The starting design is a nanobody set against a phage tail assembly protein from Pseudomonadota, which it meets with both its CDR loops and its framework.

Target: MTDKTPIAAAVSDALDPNTVTLDYPIQRGDQVINTVKLRKPNAGELRGIKLVDLLQMDVSAVAALLPRITEPTLTAADVNRLDPADLVAIGTLTAGFFLPKAQREFLTA

Starting design: QVQLVESGGGLVQAGGSLRLSCAASGYTSSIINMGWFRQAPGKEREGVAAMNWGSGSTLYADSVKGRFTISRDKGKNTVYLQMDSLKPEDTATYYCAAKAPSGRYSLTLQWGQGTQVTVSS

Structure prediction before any mutation:
Amino acid sequence: MTDKTPIAAAVSDALDPNTVTLDYPIQRGDQVINTVKLRKPNAGELRGIKLVDLLQMDVSAVAALLPRITEPTLTAADVNRLDPADLVAIGTLTAGFFLPKAQREFLTA
Amino acid sequence: QVQLVESGGGLVQAGGSLRLSCAASGYTSSIINMGWFRQAPGKEREGVAAMNWGSGSTLYADSVKGRFTISRDKGKNTVYLQMDSLKPEDTATYYCAAKAPSGRYSLTLQWGQGTQVTVSS
């Protein structure tokens, strides 16, 4: 039995607020991706993508952006195979990057 | 909106065992993950163990794998860390953490106040 930790599954990453735990992990040969870390995109990474489409969780826009901002890197094919619940979780957190801080945190103390 | 209270820390000799508990209260139905971190004086806080609250899947730091076990009692909203074969280098303040929603679009990590574990030689 090999004692290999999945790339996205480090303890700190699993608890990171910018990391989504997938309800339906992605299989990549011998690798299983259980968690996906998102980072805030820079302006260059948004080129060719309409922000309104990201805010509306358009699958094509999300699939174009996520390979640029995910660790481990999700391909467009990976994004297109995500369970819808996982896609919503990722898309929701992604949309949060484009909202003013006060608006994102309105409902927390 | 989730409050965490750790207990079970103390002084123990090398080779001994301790069991830490972390009771969650508040909006506990929204918890996504729970886990344990530790911080020794002068060192960065490091992850020890984590559990996906829905699936029960667990992760461990390499330094504790095989010696520590994270578990839960969902009915009590409590996560545990069983620490066996303790070593002096396990001496640290241990913190419980819970990942949960922060508003509609964000997640946050809530922390307990910590419990001291001291392992003497």

Numbering runs sequentially along each chain, without an antibody scheme. The binder's Phe37, Ala50, Lys99 and Leu109 gather around target Leu15, and Lys99 also hydrogen-bonds to the target backbone at Ala14, Asp16 and Thr19. In CDR3, Tyr105 lies along the target helix bearing Thr92, Ala95 and Gly96, while binder Leu107 rests on target Pro17 and Leu93. All structures here are computer models, and all binding effects are predicted from them rather than measured. Mutations are always in the binder.

Problem: What is the effect of glutamine in place of Asn52, together with aspartate in place of Gly103?

Solution: The calculation favors this mutant, which becomes the working design. Position 52 in CDR2 only grazes target Thr21 either way. In CDR3, where glycine made glancing contacts, Asp103 meets target Thr108 and forms a salt bridge with target Arg104. The binder's own Arg104 also settles against Thr108. The charge pair plausibly helps, though this comparison cannot separate the mutations.

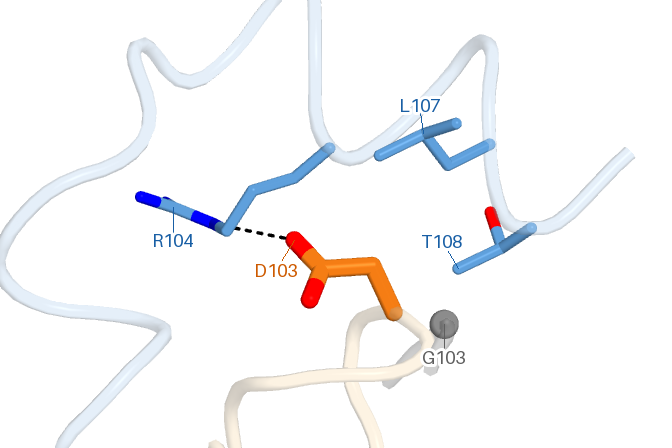
Aspartate (orange) in place of Gly103 (gray), with target Arg104, Leu107 and Thr108 (blue). Here and below, any dashes link polar atoms that lie close in one sampled model; the text counts only contacts that most of the models share.

Problem: How does arginine in place of Ser106, in CDR3, fare?

Solution: It is favored and joins the working design. Serine hydrogen-bonds to target Arg104. Arginine instead bonds to target Asn18 and the Leu93 backbone, and lies against Leu93, Gly96, Phe97 and Arg104. Its long side chain probably suits the site by combining packing surface with a far-reaching polar tip.

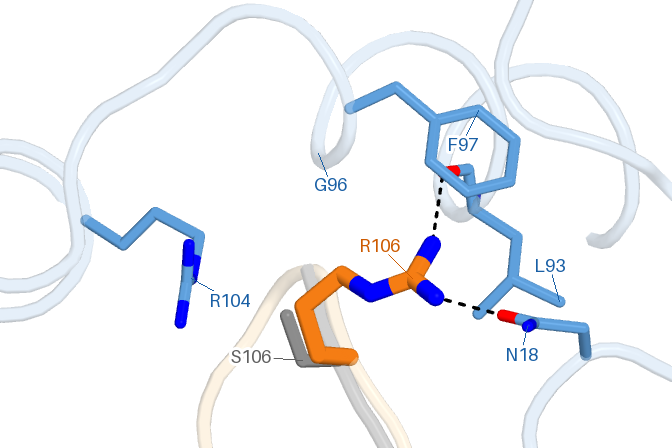
Arginine in place of Ser106, with target Asn18, Leu93, Gly96, Phe97 and Arg104.

Problem: What follows from glutamate in place of Leu59, in CDR2?

Solution: The calculation strongly disfavors it, so leucine stays. Leucine brushes target Ala10, Val11 and Ala14, whereas glutamate presses against Val11. A charge on this nonpolar helix face is likely costly, even though binder Asn33 gains a hydrogen bond to the Ala14 backbone.

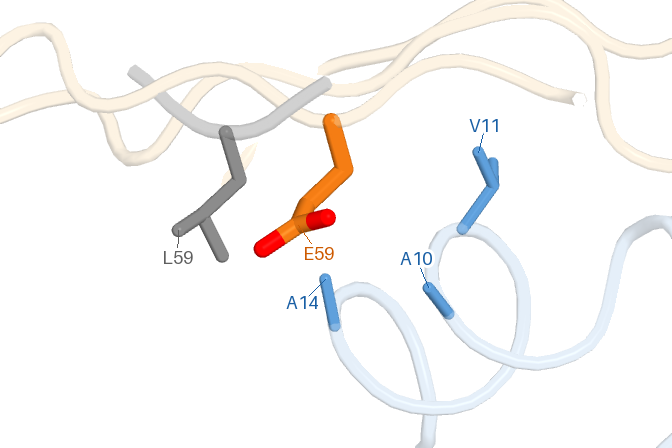
Glutamate in place of Leu59, with target Ala10, Val11 and Ala14.

Problem: What about isoleucine in place of Ala97 and glycine in place of Leu107, both in CDR3?

Solution: This mutant is heavily disfavored and dropped. No reliable bound arrangement emerges. Glycine removes the side chain that covered target Pro17 and Leu93, and isoleucine may crowd target Leu15, which alanine just reaches. Either could be responsible.

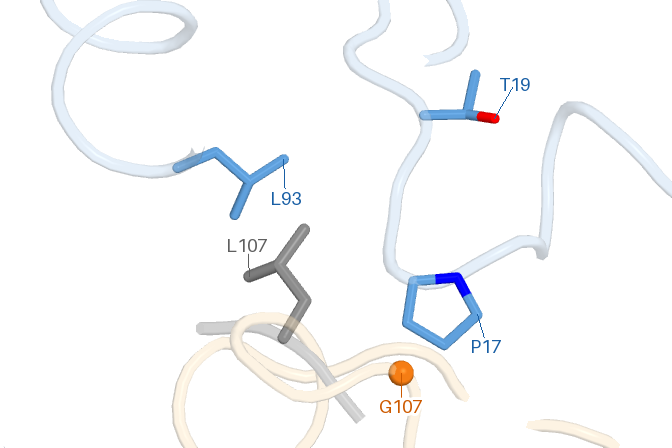
Glycine in place of Leu107, overlaid on the earlier design's pose, with target Pro17, Thr19 and Leu93.

Problem: How does tryptophan in place of Leu107 compare with the working design?

Solution: Tryptophan is favored and carried forward. It keeps leucine's contacts with target Pro17 and Leu93 and adds Val20, suggesting that the broad ring covers this hydrophobic patch more fully.

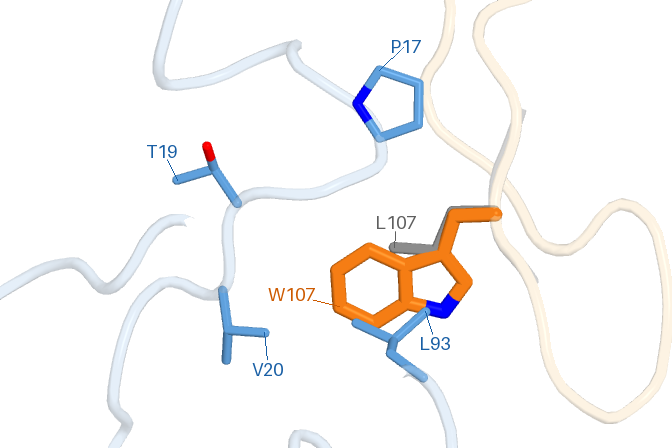
Tryptophan in place of Leu107, with target Pro17, Thr19, Val20 and Leu93.

Problem: What does glutamate in place of Ser102, in CDR3, do?

Solution: The calculation is essentially indifferent, and serine remains. Serine has no lasting target contact, while glutamate forms salt bridges with target Lys101 and Arg104. The cost of taking these charges out of water may cancel their attraction.

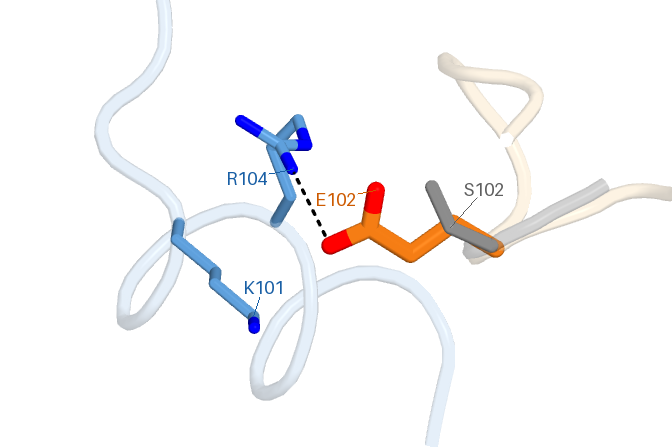
Glutamate in place of Ser102, with target Lys101 and Arg104.

Problem: What happens with glycine in place of Tyr27, in CDR1?

Solution: It is neither favored nor disfavored, and is not adopted. Neither residue holds a contact with the target, which fits the lack of change.

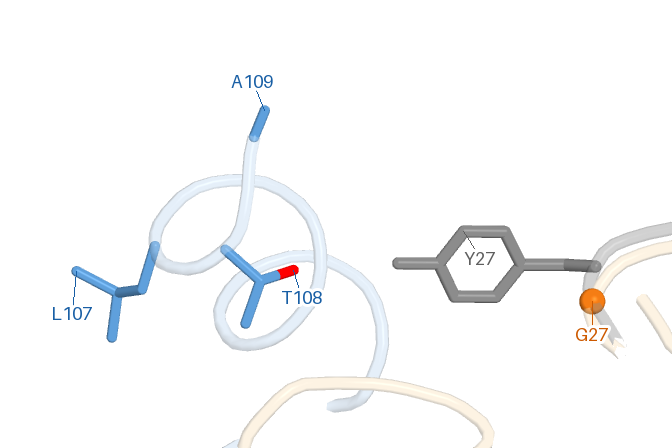
Glycine in place of Tyr27, with target Leu107, Thr108 and Ala109.

Problem: How does phenylalanine in place of Leu59 fare alongside leucine in place of Pro101?

Solution: The pair is disfavored and set aside. Phenylalanine leans more fully on target Val11 and Ala14, while binder Asn33 trades its contact with target Leu15 for a hydrogen bond to the Ala14 backbone. Position 101 in CDR3 stays clear of the target, but losing proline could loosen the loop. The cause is unresolved.

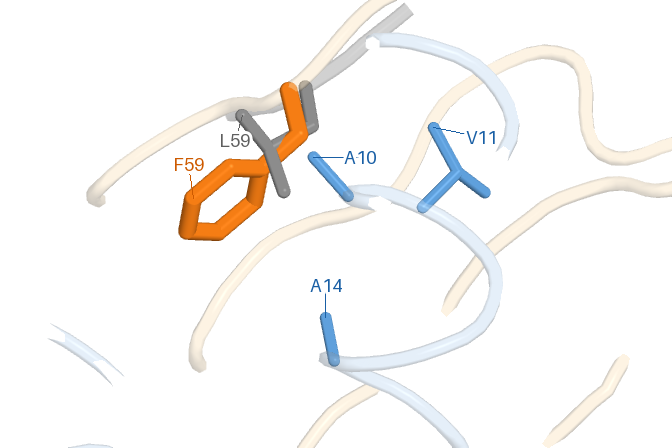
Phenylalanine in place of Leu59, with target Ala10, Val11 and Ala14.

Problem: What results from glycine in place of Asp103, restoring the starting residue?

Solution: The calculation disfavors the reversal, so aspartate is kept. The salt bridge to target Arg104 disappears, and binder Tyr105 exchanges its contact with that arginine for one with target Thr92. This single mutation shows that Asp103 contributes to predicted binding in its own right.

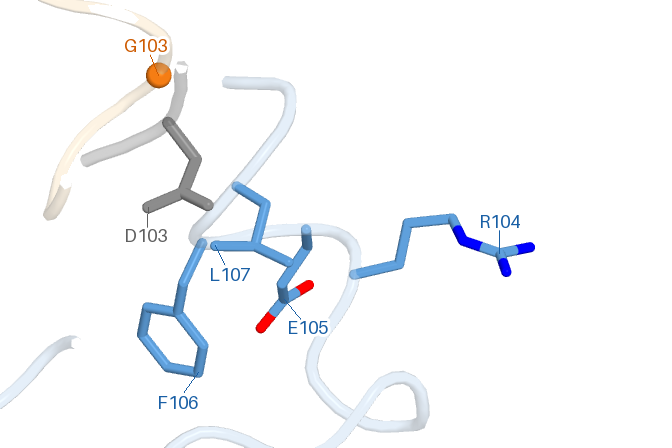
Glycine in place of Asp103, with target Arg104, Glu105, Phe106 and Leu107.

Problem: What about isoleucine in place of Gly26 with leucine in place of Ser102?

Solution: This mutant is disfavored and not retained. Position 26 in CDR1 engages the target in neither form. Leu102 gains contact with target Arg104, but the binder shifts, and Asp103 and Tyr105 both lose hold of that arginine. The broken salt bridge may explain the result, whichever mutation causes it.

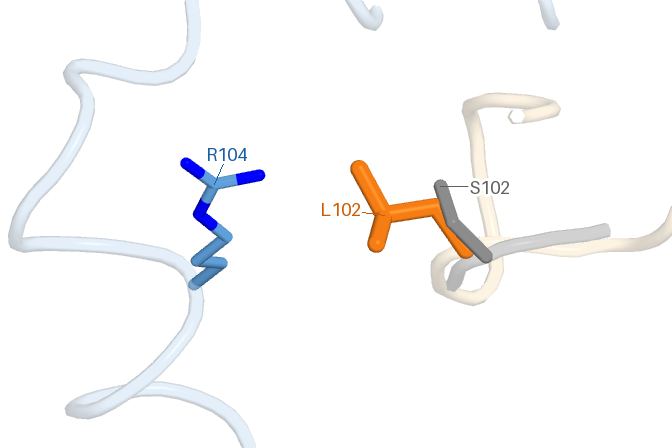
Leucine in place of Ser102, with target Arg104.

Problem: How does glycine in place of Asp103 fare with phenylalanine in place of Tyr105?

Solution: The combination is disfavored, and neither mutation is kept. The ring still lies on target Ala95, Gly96 and Leu99 and adds Thr92, while binder Gln52 meets target Thr21. However, both mutated positions lose target Arg104. Since Gly103 alone is disfavored, the missing tyrosine hydroxyl need not be to blame.

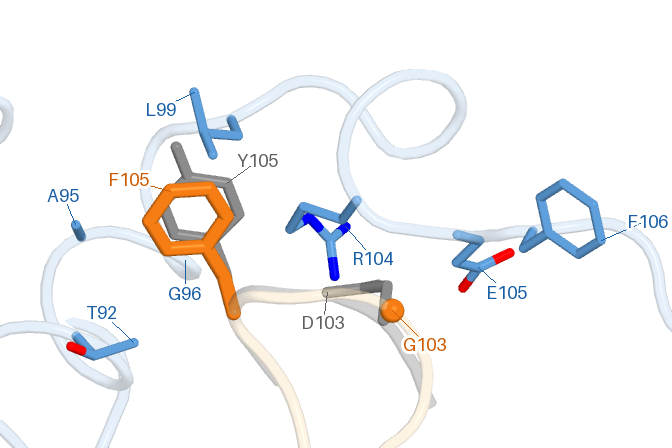
Phenylalanine in place of Tyr105 and glycine in place of Asp103, with target residues including Thr92, Ala95, Gly96, Leu99 and Arg104.

Problem: What is the effect of asparagine in place of Asp103?

Solution: The calculation disfavors it sharply, and aspartate stays. Similar in size but uncharged, asparagine makes no stable target contact. Binder Tyr105 also loses target Arg104, although Gln52 gains target Thr21. Charge therefore seems to matter here, but the contacts do not explain why asparagine fares worse than glycine.

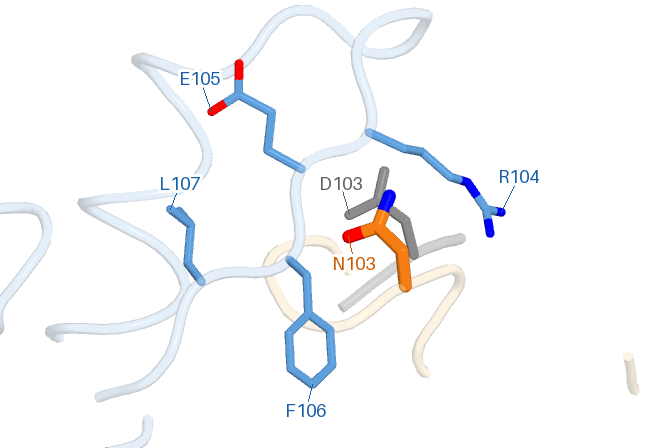
Asparagine in place of Asp103, with target Arg104, Glu105, Phe106 and Leu107.

Problem: What comes of tyrosine in place of Pro101 plus phenylalanine in place of Arg106?

Solution: Strongly disfavored, this mutant is discarded. It cannot be placed on the target with confidence, so explanations are tentative. Phenylalanine cannot supply arginine's hydrogen bonds to target Asn18 and Leu93, and replacing the noncontacting proline may reshape CDR3.

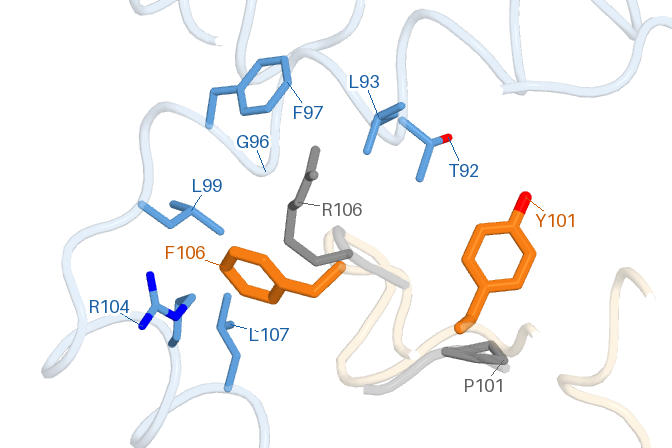
Phenylalanine in place of Arg106 and tyrosine in place of Pro101, with target residues including Leu93, Gly96, Phe97 and Arg104.

Problem: And tyrosine in place of Asp103 with glutamine in place of Arg106?

Solution: The calculation disfavors these by a wide margin, leaving the working design unchanged. The mutant's binding geometry is uncertain. Tyrosine lacks the charge to pair with target Arg104, and glutamine may be too short to reach target Asn18 and Leu93. Their separate effects are unknown.

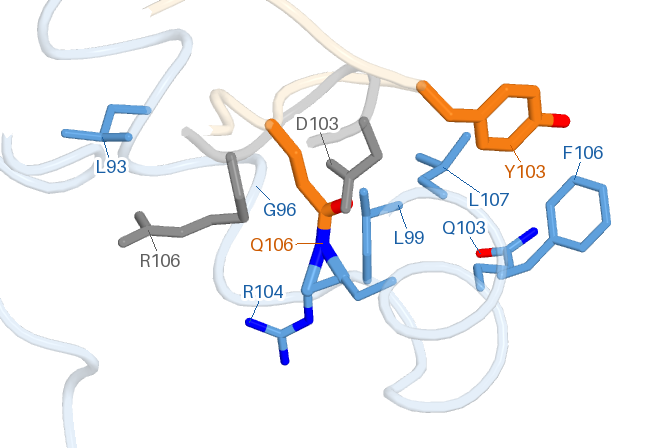
Glutamine in place of Arg106 and tyrosine in place of Asp103, with target residues including Leu93, Gly96, Leu99 and Arg104.

Problem: What does valine in place of Ala100, in CDR3, do?

Solution: It comes out about level, and alanine is retained. Neither side chain has a consistent target contact. Binder Gln52 and Tyr105 pick up target Thr21 and Thr92, respectively, without evident benefit.

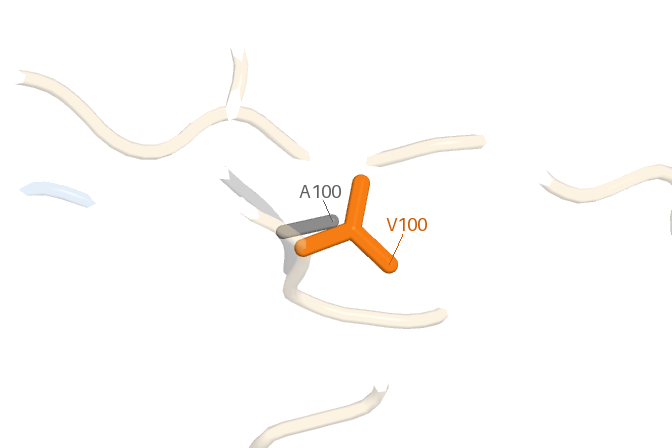
Valine in place of Ala100, with no target residue near enough to draw.

Problem: How does tyrosine in place of Gly35 fare with lysine in place of the binder's Arg104?

Solution: The mutant is greatly disfavored and left behind. Modelling yields no dependable complex. Gly35 in CDR1 just reaches target Leu15, so a bulky ring might obstruct that site. Binder Arg104 in CDR3 only skims target Thr92 and Leu107, but a role for its replacement cannot be excluded.

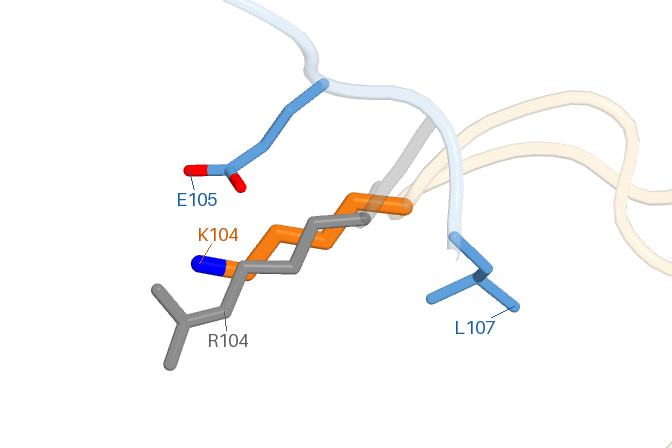
Lysine in place of binder Arg104, with target Glu105 and Leu107.

Problem: What happens with isoleucine in place of Leu59?

Solution: The calculation shows no real preference, so leucine stands. Isoleucine sits against target Ala10 and Val11, where leucine lightly touches those two and Ala14. This nonpolar face appears to accept either aliphatic shape.

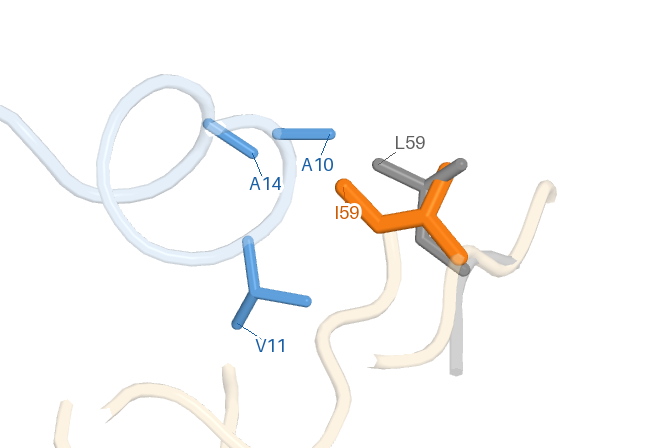
Isoleucine in place of Leu59, with target Ala10, Val11 and Ala14.

The best design overall carries glutamine in place of Asn52, aspartate in place of Gly103, arginine in place of Ser106 and tryptophan in place of Leu107. The calculation strongly favors it over the start, and its interface is predicted with moderate confidence.

Final design: QVQLVESGGGLVQAGGSLRLSCAASGYTSSIINMGWFRQAPGKEREGVAAMQWGSGSTLYADSVKGRFTISRDKGKNTVYLQMDSLKPEDTATYYCAAKAPSDRYRWTLQWGQGTQVTVSS

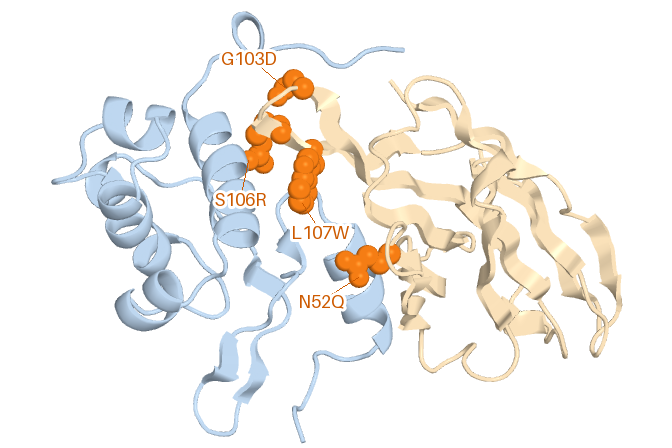
The final complex, with the target pale blue, the binder pale orange and side chains that differ from the start as orange spheres.

Against this target, the predictions favor a binder whose CDR3 offers a negative charge at 103 for target Arg104, a long hydrogen-bond donor at 106 for target Asn18 and the Leu93 backbone, and a large aromatic at 107 for target Pro17, Val20 and Leu93. The modelled interface also rests on the binder's ring at 105, the hydrogen bonds from Lys99 to the target backbone, and Asn33, Phe37, Ala50 and Leu109 around target Leu15, although no mutant isolates these. At binder position 59, leucine and isoleucine serve about equally.

The predictions argue against neutralizing binder Asp103 or putting glutamate at 59. Paired mutations suggest, less certainly, avoiding bulk at 35 and 97, replacement of Pro101 or Arg106, and loss of the side chain at 107. Extra contacts alone, even salt bridges, do not guarantee better predicted binding.